What does a small, helical bacterial protein offer an antibody to hold? The target here is a YicS family protein from Pantoea, and the sequence shown may be only one domain of it.

Target sequence: MPAHRKFSMANSAYENLAFALRQQTITDDLRQKCQIPATVTDEQLRTRFLNSTHDNSAVLSAVKALTENNQQRYQTSLHQVNCPE

The binder is an antibody Fv, a heavy-chain variable domain (HC) paired with a light-chain one (LC), each numbered sequentially from its first residue.

Starting design: VH: DVQLQESGPSLVKPSQTLSLTCSVTGDSISNNFSSWIRKFPGNRLEYMGYVDPNGDTEYNPSLKSRISITRDTSKNQYYLDLNSVTTEDTATYYCANNLFKYWGQGTLVTVSA VL: DIVLTQSPATLSVTPGNSVSLSCRASQSIFRLLHWYQQKSHESPRLLIKAGYTLQSGIPSRFSGSGSGTDFTLSINSVETEDFGMYFCQQLASEILTFGGGTKLEIK

In silico complex, binder last:
Amino acid sequence: MPAHRKFSMANSAYENLAFALRQQTITDDLRQKCQIPATVTDEQLRTRFLNSTHDNSAVLSAVKALTENNQQRYQTSLHQVNCPE
Amino acid sequence: DVQLQESGPSLVKPSQTLSLTCSVTGDSISNNFSSWIRKFPGNRLEYMGYVDPNGDTEYNPSLKSRISITRDTSKNQYYLDLNSVTTEDTATYYCANNLFKYWGQGTLVTVSA
Amino acid sequence: DIVLTQSPATLSVTPGNSVSLSCRASQSIFRLLHWYQQKSHESPRLLIKAGYTLQSGIPSRFSGSGSGTDFTLSINSVETEDFGMYFCQQLASEILTFGGGTKLEIK
Repeated sequence: MPAHRKFSMANSAYENLAFALRQQTITDDLRQKCQIPATVTDEQLRTRFLNSTHDNSAVLSAVKALTENNQQRYQTSLHQVNCPE
Repeated sequence: DVQLQESGPSLVKPSQTLSLTCSVTGDSISNNFSSWIRKFPGNRLEYMGYVDPNGDTEYNPSLKSRISITRDTSKNQYYLDLNSVTTEDTATYYCANNLFKYWGQGTLVTVSA
Repeated sequence: DIVLTQSPATLSVTPGNSVSLSCRASQSIFRLLHWYQQKSHESPRLLIKAGYTLQSGIPSRFSGSGSGTDFTLSINSVETEDFGMYFCQQLASEILTFGGGTKLEIK
């Protein structure tokens, strides 16, 4: 499954528990990095990052690192993410 | 707020089926992973399995021949059946939902002749 | 199965001091590890998910660190309500497993 689709999938479409946890992990990290309030749902948050006018290649790289269990690449990619307005 | 509550018998005889219910309020089980976990005497925790948002199940292989997890989304409840119990199945049983964020209070089930 | 080894088994501390609890995985689990507190006659309470993420309502004196195989739960300035059992749980494989726990008790 392409990284874009893996990031944007709704909770009810999760393939398994481990996938669901990985998707939630990046969502939580992005919320903390960009100080996104709890009133924004996880789905709305994911949509903001995918529809941003900024380059979202860092988000997609972070998703790929998650699926590969690559902690170093995940942290590097997460650091490079631009926060949407 | 999401709340989970286990219910069912506290005493089951060997060879019988242990049957428990988890009642969930504050969120729909239709969109969540719904899990069962048990804690043995001596503080050892064991993950038993889940039913997912599609209604598909995954079980701990150590239990796979004896366990069944089902749900009724109209009642917002899910269930544990554990067949052919022995005294080694004596434990406190927990349900958990929302990727282990919310847990029930637990119910002690004793398997004894 | 992925084995989680928690150490020490028991940790005695005077309130006000800081402690670190260790959880070691038998193989890399990325950061897919939860930390729980369980007090007597209560259910597990999720403190930290995915290695680092402090849960809502959990005091900021709790923090998680580590990745791969070596994970640490840190409690800065332990308070009397912090005494109890602490468990780690890995969620990286289909067969979820828990550590054996660390009992945090008053010195």

Everything said here about structure and binding comes from computation; no assay stands behind it.

Where does the binder sit? Mostly on helices of the target. Target L17, A20 and L21 form a greasy strip, target D28 and D29 supply negative charge, and target L66, Q71 and Y74 make a second patch. In the starting model, HC F33, Y50 and F100 pack around L17. LC F30 covers the second patch, while LC R31 and K49 form salt bridges with D29 and D28.

In each round, mutations are made to the best design so far, the parent, and the result is compared with it. A variant that ranks higher becomes the next parent.

## Round 1: HC N32D and LC Y52R

What happens when HC N32, in CDR-H1, becomes aspartate and LC Y52, in CDR-L2, becomes arginine? The variant ranks higher and becomes the new parent. HC residue 32 has no steady contact with the target before or after. LC Y52 hydrogen-bonds to target Q71, whereas R52 forms a salt bridge with target D29. The likely reason is charge, a positive side chain meeting a negative one, though the two mutations are not tested apart.

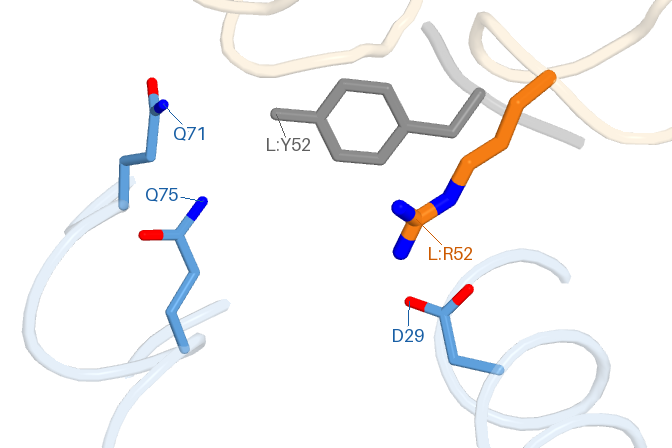
LC Y52R near target D29, Q71 and Q75, with the old side chain in gray, the new one in orange and the target's residues in blue. In every panel, a dashed line is a polar contact in that particular model; the text follows the consensus of the predictions, so the two can differ.

## Round 2: HC Y50R and LC R31Y

Can an arginine replace HC Y50 in CDR-H2 while a tyrosine replaces LC R31 in CDR-L1? Predicted affinity falls sharply, and the parent stays. In the parent, HC Y50 packs on target L17 and its side chain hydrogen-bonds to that residue's backbone; LC R31 pairs with target D29. The variant gives no trustworthy pose, so its new contacts can't be read. One plausible cause is that tyrosine has no positive charge to offer D29, but the pair leaves the blame shared.

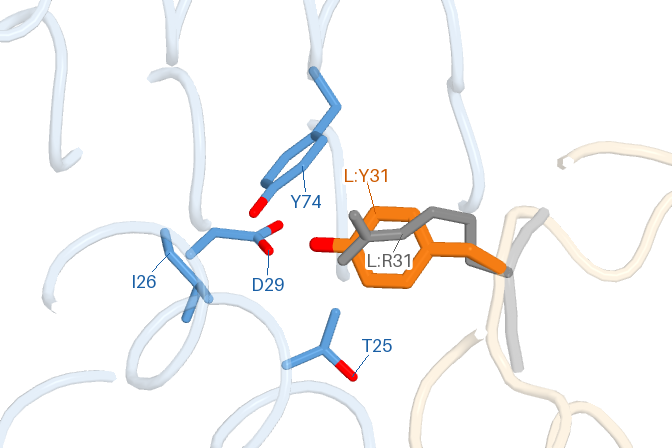
LC R31Y, laid onto the earlier design's pose, near target T25, I26, D29 and Y74.

## Round 3: LC R31T and LC A92G

Would a small polar residue do at LC 31, with glycine at LC 92 in CDR-L3? The calculation strongly disfavors this pair, and the parent is kept. Before the change, R31 holds target D29 by a salt bridge and the backbone of A92 hydrogen-bonds to target R22. Afterwards the model settles on no reliable arrangement. Threonine is uncharged, so losing the attraction to D29 probably contributes; the share due to A92G is unknown.

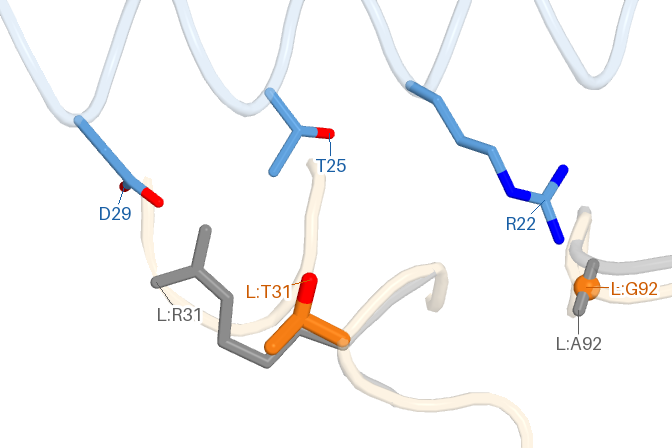
LC R31T and A92G, laid onto the earlier design's pose, near target R22, T25 and D29.

## Round 4: LC A92Y and LC L96F

What if two CDR-L3 positions take aromatic rings instead? This variant is more likely to bind, by the model, and it replaces the parent. Y92 keeps the backbone hydrogen bond to target R22 and adds packing on R22 and N69. F96 extends the contact of L96 with target L17 to A18 and L21. LC S28 and F30 also gain hydrogen bonds to N69. Larger side chains probably cover more of the surface, but the credit belongs to the pair.

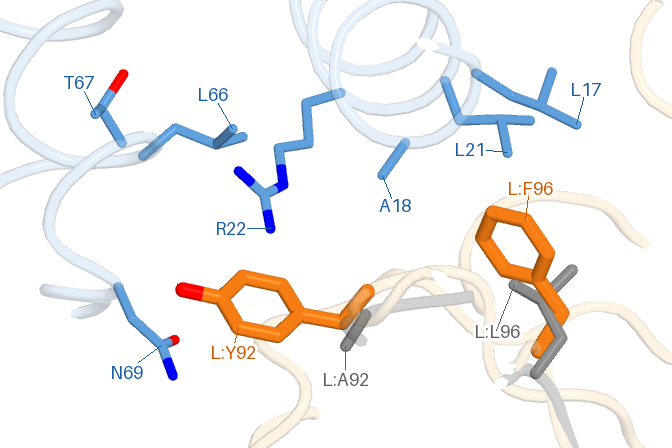
LC A92Y and L96F near target L17, A18, L21, R22, L66, T67 and N69.

## Round 5: HC F33Y

Does one added hydroxyl matter at HC 33, in CDR-H1? The calculation sees almost no difference, and the parent remains. F33 packs on target N16, L17 and A20. Y33 keeps all three, adds H4 and E15, and hydrogen-bonds through its side chain to the backbone of E15. Elsewhere LC F30 loses its backbone hydrogen bond to N69. Why the extra contacts bring no predicted gain is not clear from the model.

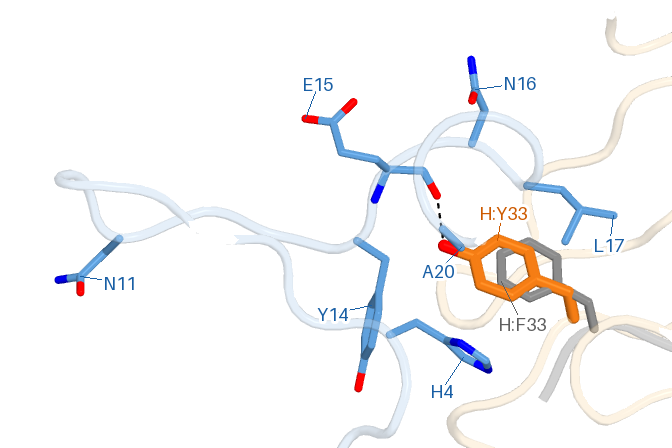
HC F33Y near target H4, N11, Y14, E15, N16, L17 and A20.

## Round 6: HC N31Q

Is a longer amide useful at HC 31, also in CDR-H1? It ranks level with the parent, which is retained. N31 packs on target S12, and Q31 has no steady partner. The small contact with S12 seems to count for little in the prediction.

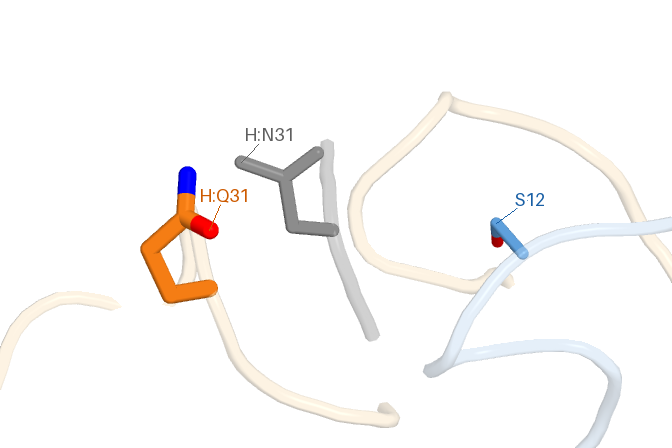
HC N31Q near target S12.

## Round 7: LC T53N and LC F96I

Can LC 96 give up its ring for a branched aliphatic chain while T53, in CDR-L2, becomes asparagine? Predicted affinity hardly moves, so the parent stays. F96 packs on target L17, A18 and L21; I96 only grazes L17. N53 makes slight contacts with D28, D29 and Q32, where T53 makes one with D28 alone. LC E94 gains a hydrogen bond to N16, which may offset some of the lost packing.

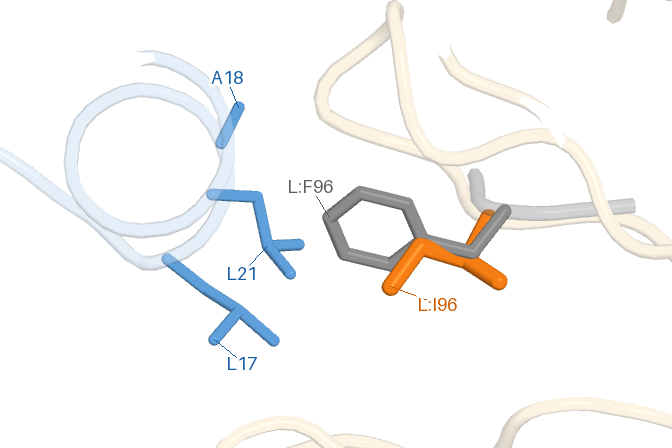
LC F96I near target L17, A18 and L21.

## Round 8: LC S28A and LC L32G

How much do two modest CDR-L1 side chains matter? Trimming both is predicted to weaken binding, and the parent is unchanged. S28 hydrogen-bonds to target N69 and L32 packs on R22; neither A28 nor G32 keeps a steady contact. Packing between LC Y92 and R22 goes too. Glycine has no side chain with which to cover R22, a likely part of the loss, though the mutations are not separated.

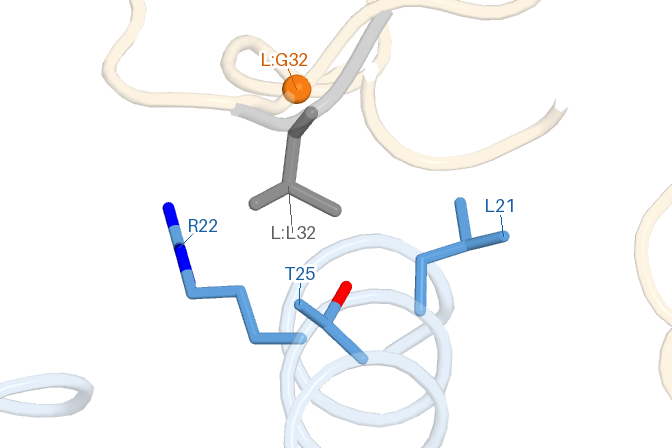
LC L32G near target L21, R22 and T25.

## Round 9: HC F33I

If tyrosine can stand in for HC F33, can isoleucine? This single mutation ranks far lower, leaving the parent in place. F33 reaches target N16, L17 and A20, while I33 holds only L17. The whole pose shifts, and LC Y92 and E94 lose packing on R22 and N16. Isoleucine is greasy but lacks the broad, flat ring, which probably explains the narrower coverage.

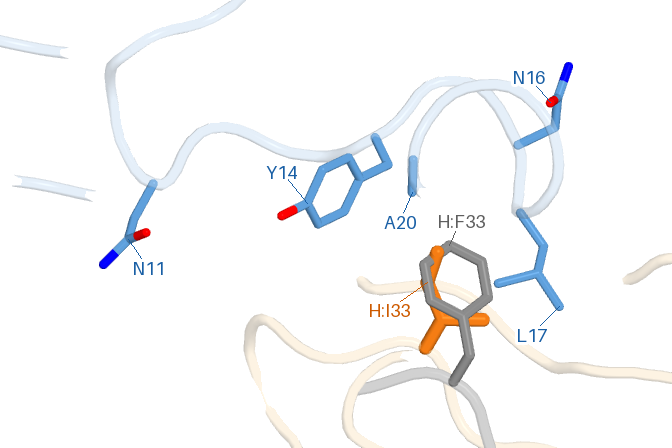
HC F33I near target N11, Y14, N16, L17 and A20.

## Round 10: LC L91Y

What does a tyrosine do at LC 91, in CDR-L3, where a leucine packs on target L21? The model favors it by a wide margin, and it becomes the parent. Y91 still packs on L21, and now hydrogen-bonds to T25 and, through its own backbone, to R22. LC F30 also picks up packing on Q75, while S28 and F30 give up their hydrogen bonds to N69. Tyrosine probably suits this spot because it is both aromatic and polar, and here the mutation stands alone.

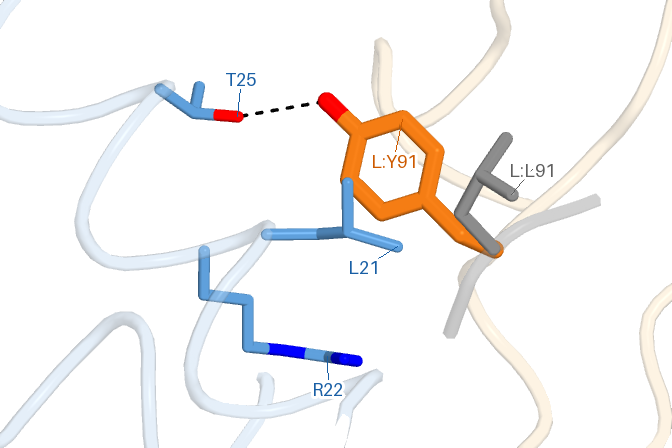
LC L91Y near target L21, R22 and T25.

## Round 11: LC F30R and LC K49Y

Could LC F30 become charged while the framework residue K49 loses its charge? The pair is much less likely to bind, by the model, and the parent holds. F30 packs on target L66, Q71, Y74 and Q75, and K49 forms a salt bridge with D28. No dependable pose emerges for the variant. The exchange puts charge where a ring met L66 and removes it opposite D28, a poor match on both counts, though neither half is tested alone.

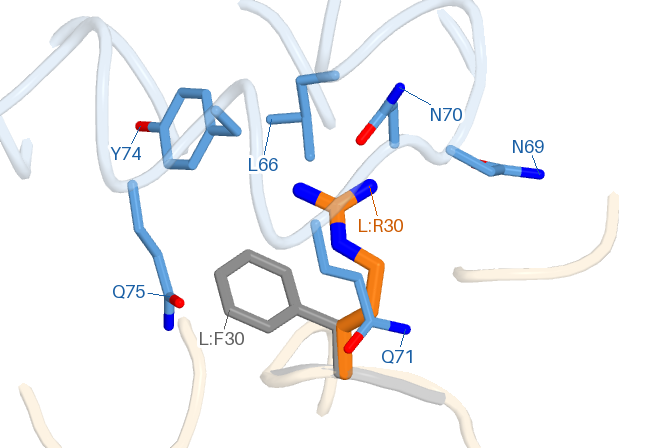
LC F30R, laid onto the earlier design's pose, near target L66, N69, N70, Q71, Y74 and Q75.

## Round 12: LC F30P

And if F30 alone becomes proline, uncharged but much smaller? Predicted affinity again drops steeply, and the parent is untouched. The same four target residues lose a well-defined partner, since the model finds no convincing pose. Proline has no aromatic ring to spread over this patch, which is the simplest explanation.

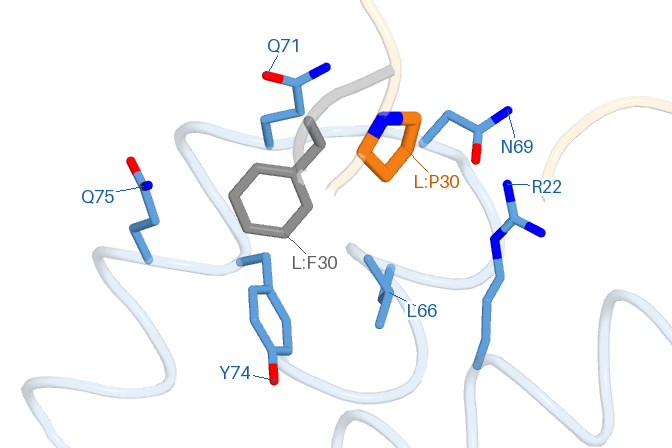
LC F30P, laid onto the earlier design's pose, near target R22, L66, N69, Q71, Y74 and Q75.

## Round 13: HC S35G and LC S28Y

Does another tyrosine help, this time at LC 28, alongside glycine at HC 35? The calculation disfavors the combination heavily, and the parent stays. Y28 does gain packing on target N69 and a hydrogen bond to Q71, while HC S35 gives up only a faint touch on L17. But LC F30 loses Q75, and the backbone of Y91 loses R22. Those losses may matter, yet the contacts don't fully account for so large a fall.

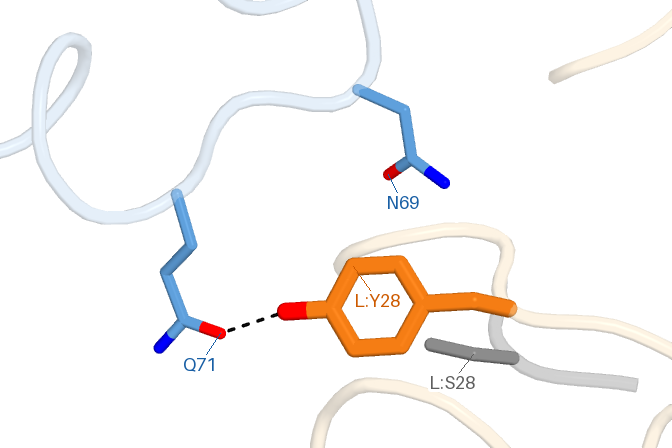
LC S28Y near target N69 and Q71.

## Round 14: LC Y91N

Is polarity alone enough at LC 91? Asparagine there is predicted to weaken binding greatly, and the parent is kept. N91 still packs on target L21, but the hydrogen bonds to R22 and T25 vanish, as does F30's packing on Q75. Asparagine is polar but smaller and has no ring, so it probably cannot fill tyrosine's double role.

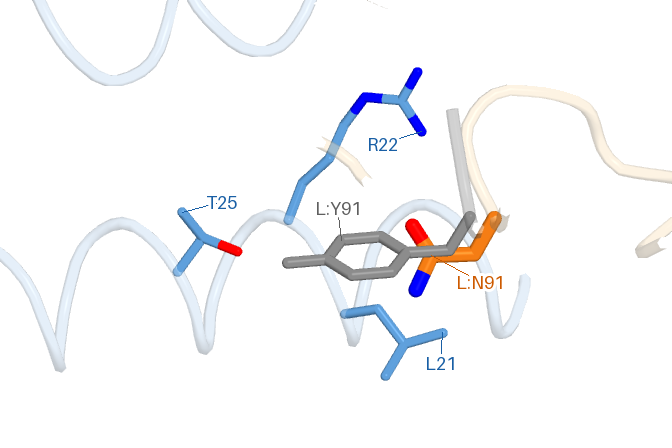
LC Y91N near target L21, R22 and T25.

## Round 15: LC Y91L and LC Y92A

What if both neighboring tyrosines become aliphatic? The variant ranks far below the parent, which carries on. L91 packs on target L21 but makes neither of Y91's hydrogen bonds. A92 keeps its backbone bond to R22 and loses the packing on N69. Some contacts appear elsewhere, including K49 on Q24, without rescuing the prediction. Lost polar and aromatic character is the likely cause, shared between the two.

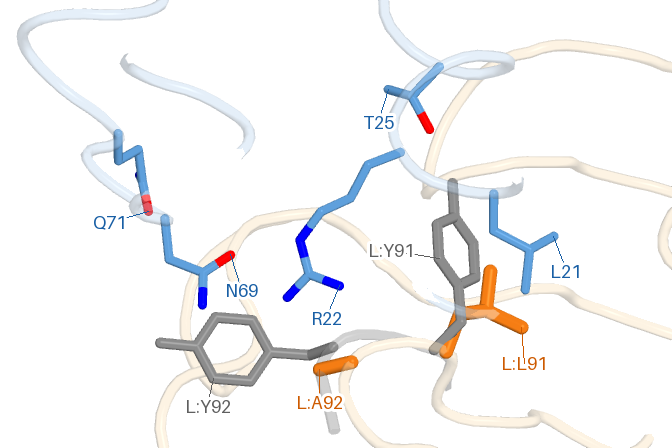
LC Y91L and Y92A near target L21, R22, T25, N69 and Q71.

## Round 16: LC R52Y and LC Y91L

Can LC 52 go back to tyrosine while LC 91 goes back to leucine? By the model, binding becomes much less likely, and the parent remains. Y52 hydrogen-bonds to target D29 in place of R52's salt bridge, and L91 keeps only L21. F30 and S28 regain hydrogen bonds to N69, but that does not compensate. Less charge pairing and less polar contact both fit the result.

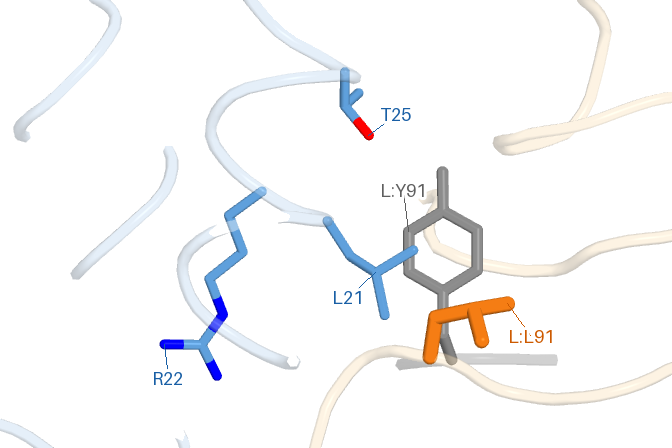
LC Y91L near target L21, R22 and T25.

## Round 17: HC Y50K and LC S28G

Does lysine fare differently from arginine at HC 50, here with glycine at LC 28? Predicted affinity falls a long way, and the parent stands. HC Y50 packs on target N16 and L17 and hydrogen-bonds to L17's backbone; LC S28 only brushes Q71. The variant yields no pose worth reading. Swapping a ring for a charged chain beside L17 is the likelier problem, but S28G cannot be excluded.

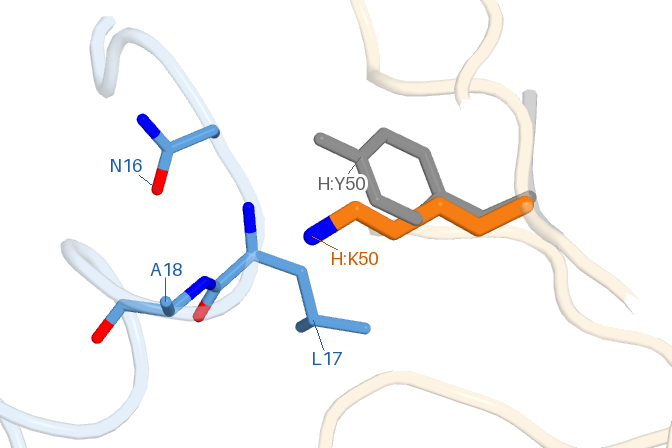
HC Y50K, laid onto the earlier design's pose, near target N16, L17 and A18.

## Round 18: HC F33V and LC I29F

Would valine serve at HC 33, with phenylalanine at LC 29? It ranks lower, and the parent is kept. F33 packs on target Y14, N16, L17 and A20; V33 reaches only L17, and the pose shifts. LC 29 has only a faint contact either way, moving from Q71 to N69. Valine's small size probably leaves the surface less covered, though I29F may share the blame.

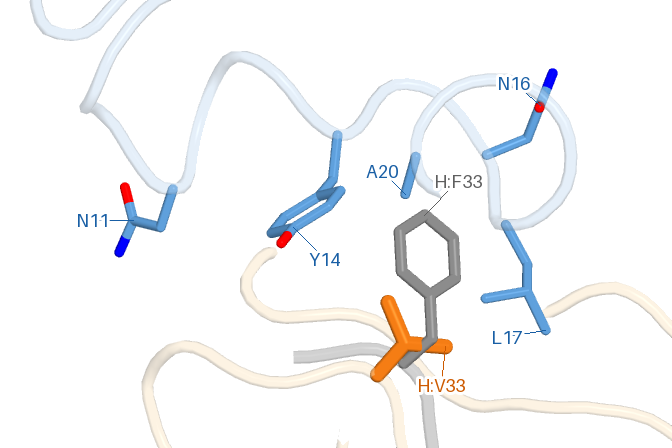
HC F33V near target N11, Y14, N16, L17 and A20.

## What this target wants

Which design comes out best? It is the parent set in round 10, carrying HC N32D and LC Y52R, L91Y, A92Y and L96F, and it is predicted to bind far better than the start.

Final design: VH: DVQLQESGPSLVKPSQTLSLTCSVTGDSISNDFSSWIRKFPGNRLEYMGYVDPNGDTEYNPSLKSRISITRDTSKNQYYLDLNSVTTEDTATYYCANNLFKYWGQGTLVTVSA VL: DIVLTQSPATLSVTPGNSVSLSCRASQSIFRLLHWYQQKSHESPRLLIKAGRTLQSGIPSRFSGSGSGTDFTLSINSVETEDFGMYFCQQYYSEIFTFGGGTKLEIK

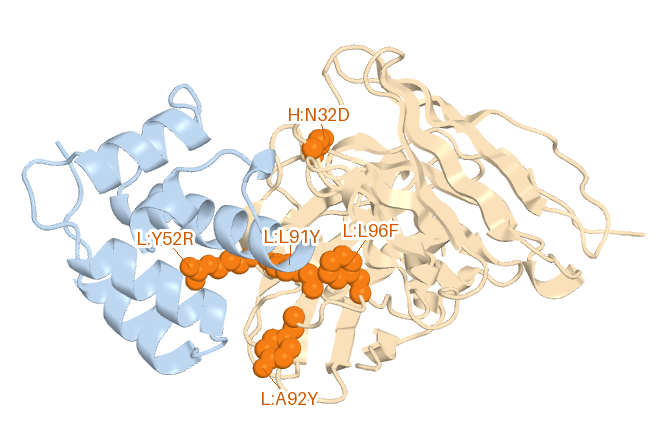
The whole final complex, with the target in pale blue, the binder in pale orange, and the side chains that differ from the start as orange spheres.

So what do the predictions favor? Around target L17 and A20, they favor an aromatic at HC 33: phenylalanine and tyrosine rank alike, isoleucine alone falls far, and valine falls in a pair. HC 50 looks best as tyrosine, since arginine and lysine both fail there, though always with a second mutation.

At LC 91, tyrosine is the clearest lesson. It packs on target L21 and bonds to T25, and neither leucine nor asparagine matches it. LC 30 wants its phenylalanine against target L66 and Y74; proline alone is enough to spoil the prediction.

Facing target D28 and D29, positive charge suits LC 31, 49 and 52, although every test of these positions came in a pair. Tyrosine at LC 92 and a hydrophobic residue at LC 96 also look useful, with less certainty: phenylalanine arrived at 96 alongside A92Y, and isoleucine later ranked level with it. HC 31 appears tolerant.

What is best avoided? Shrinking the aromatics that cover the helices, placing charge beside L17 or L66, and removing positive charge opposite the aspartates. Nor is a longer contact list a safe guide, as HC F33Y and LC S28Y both show.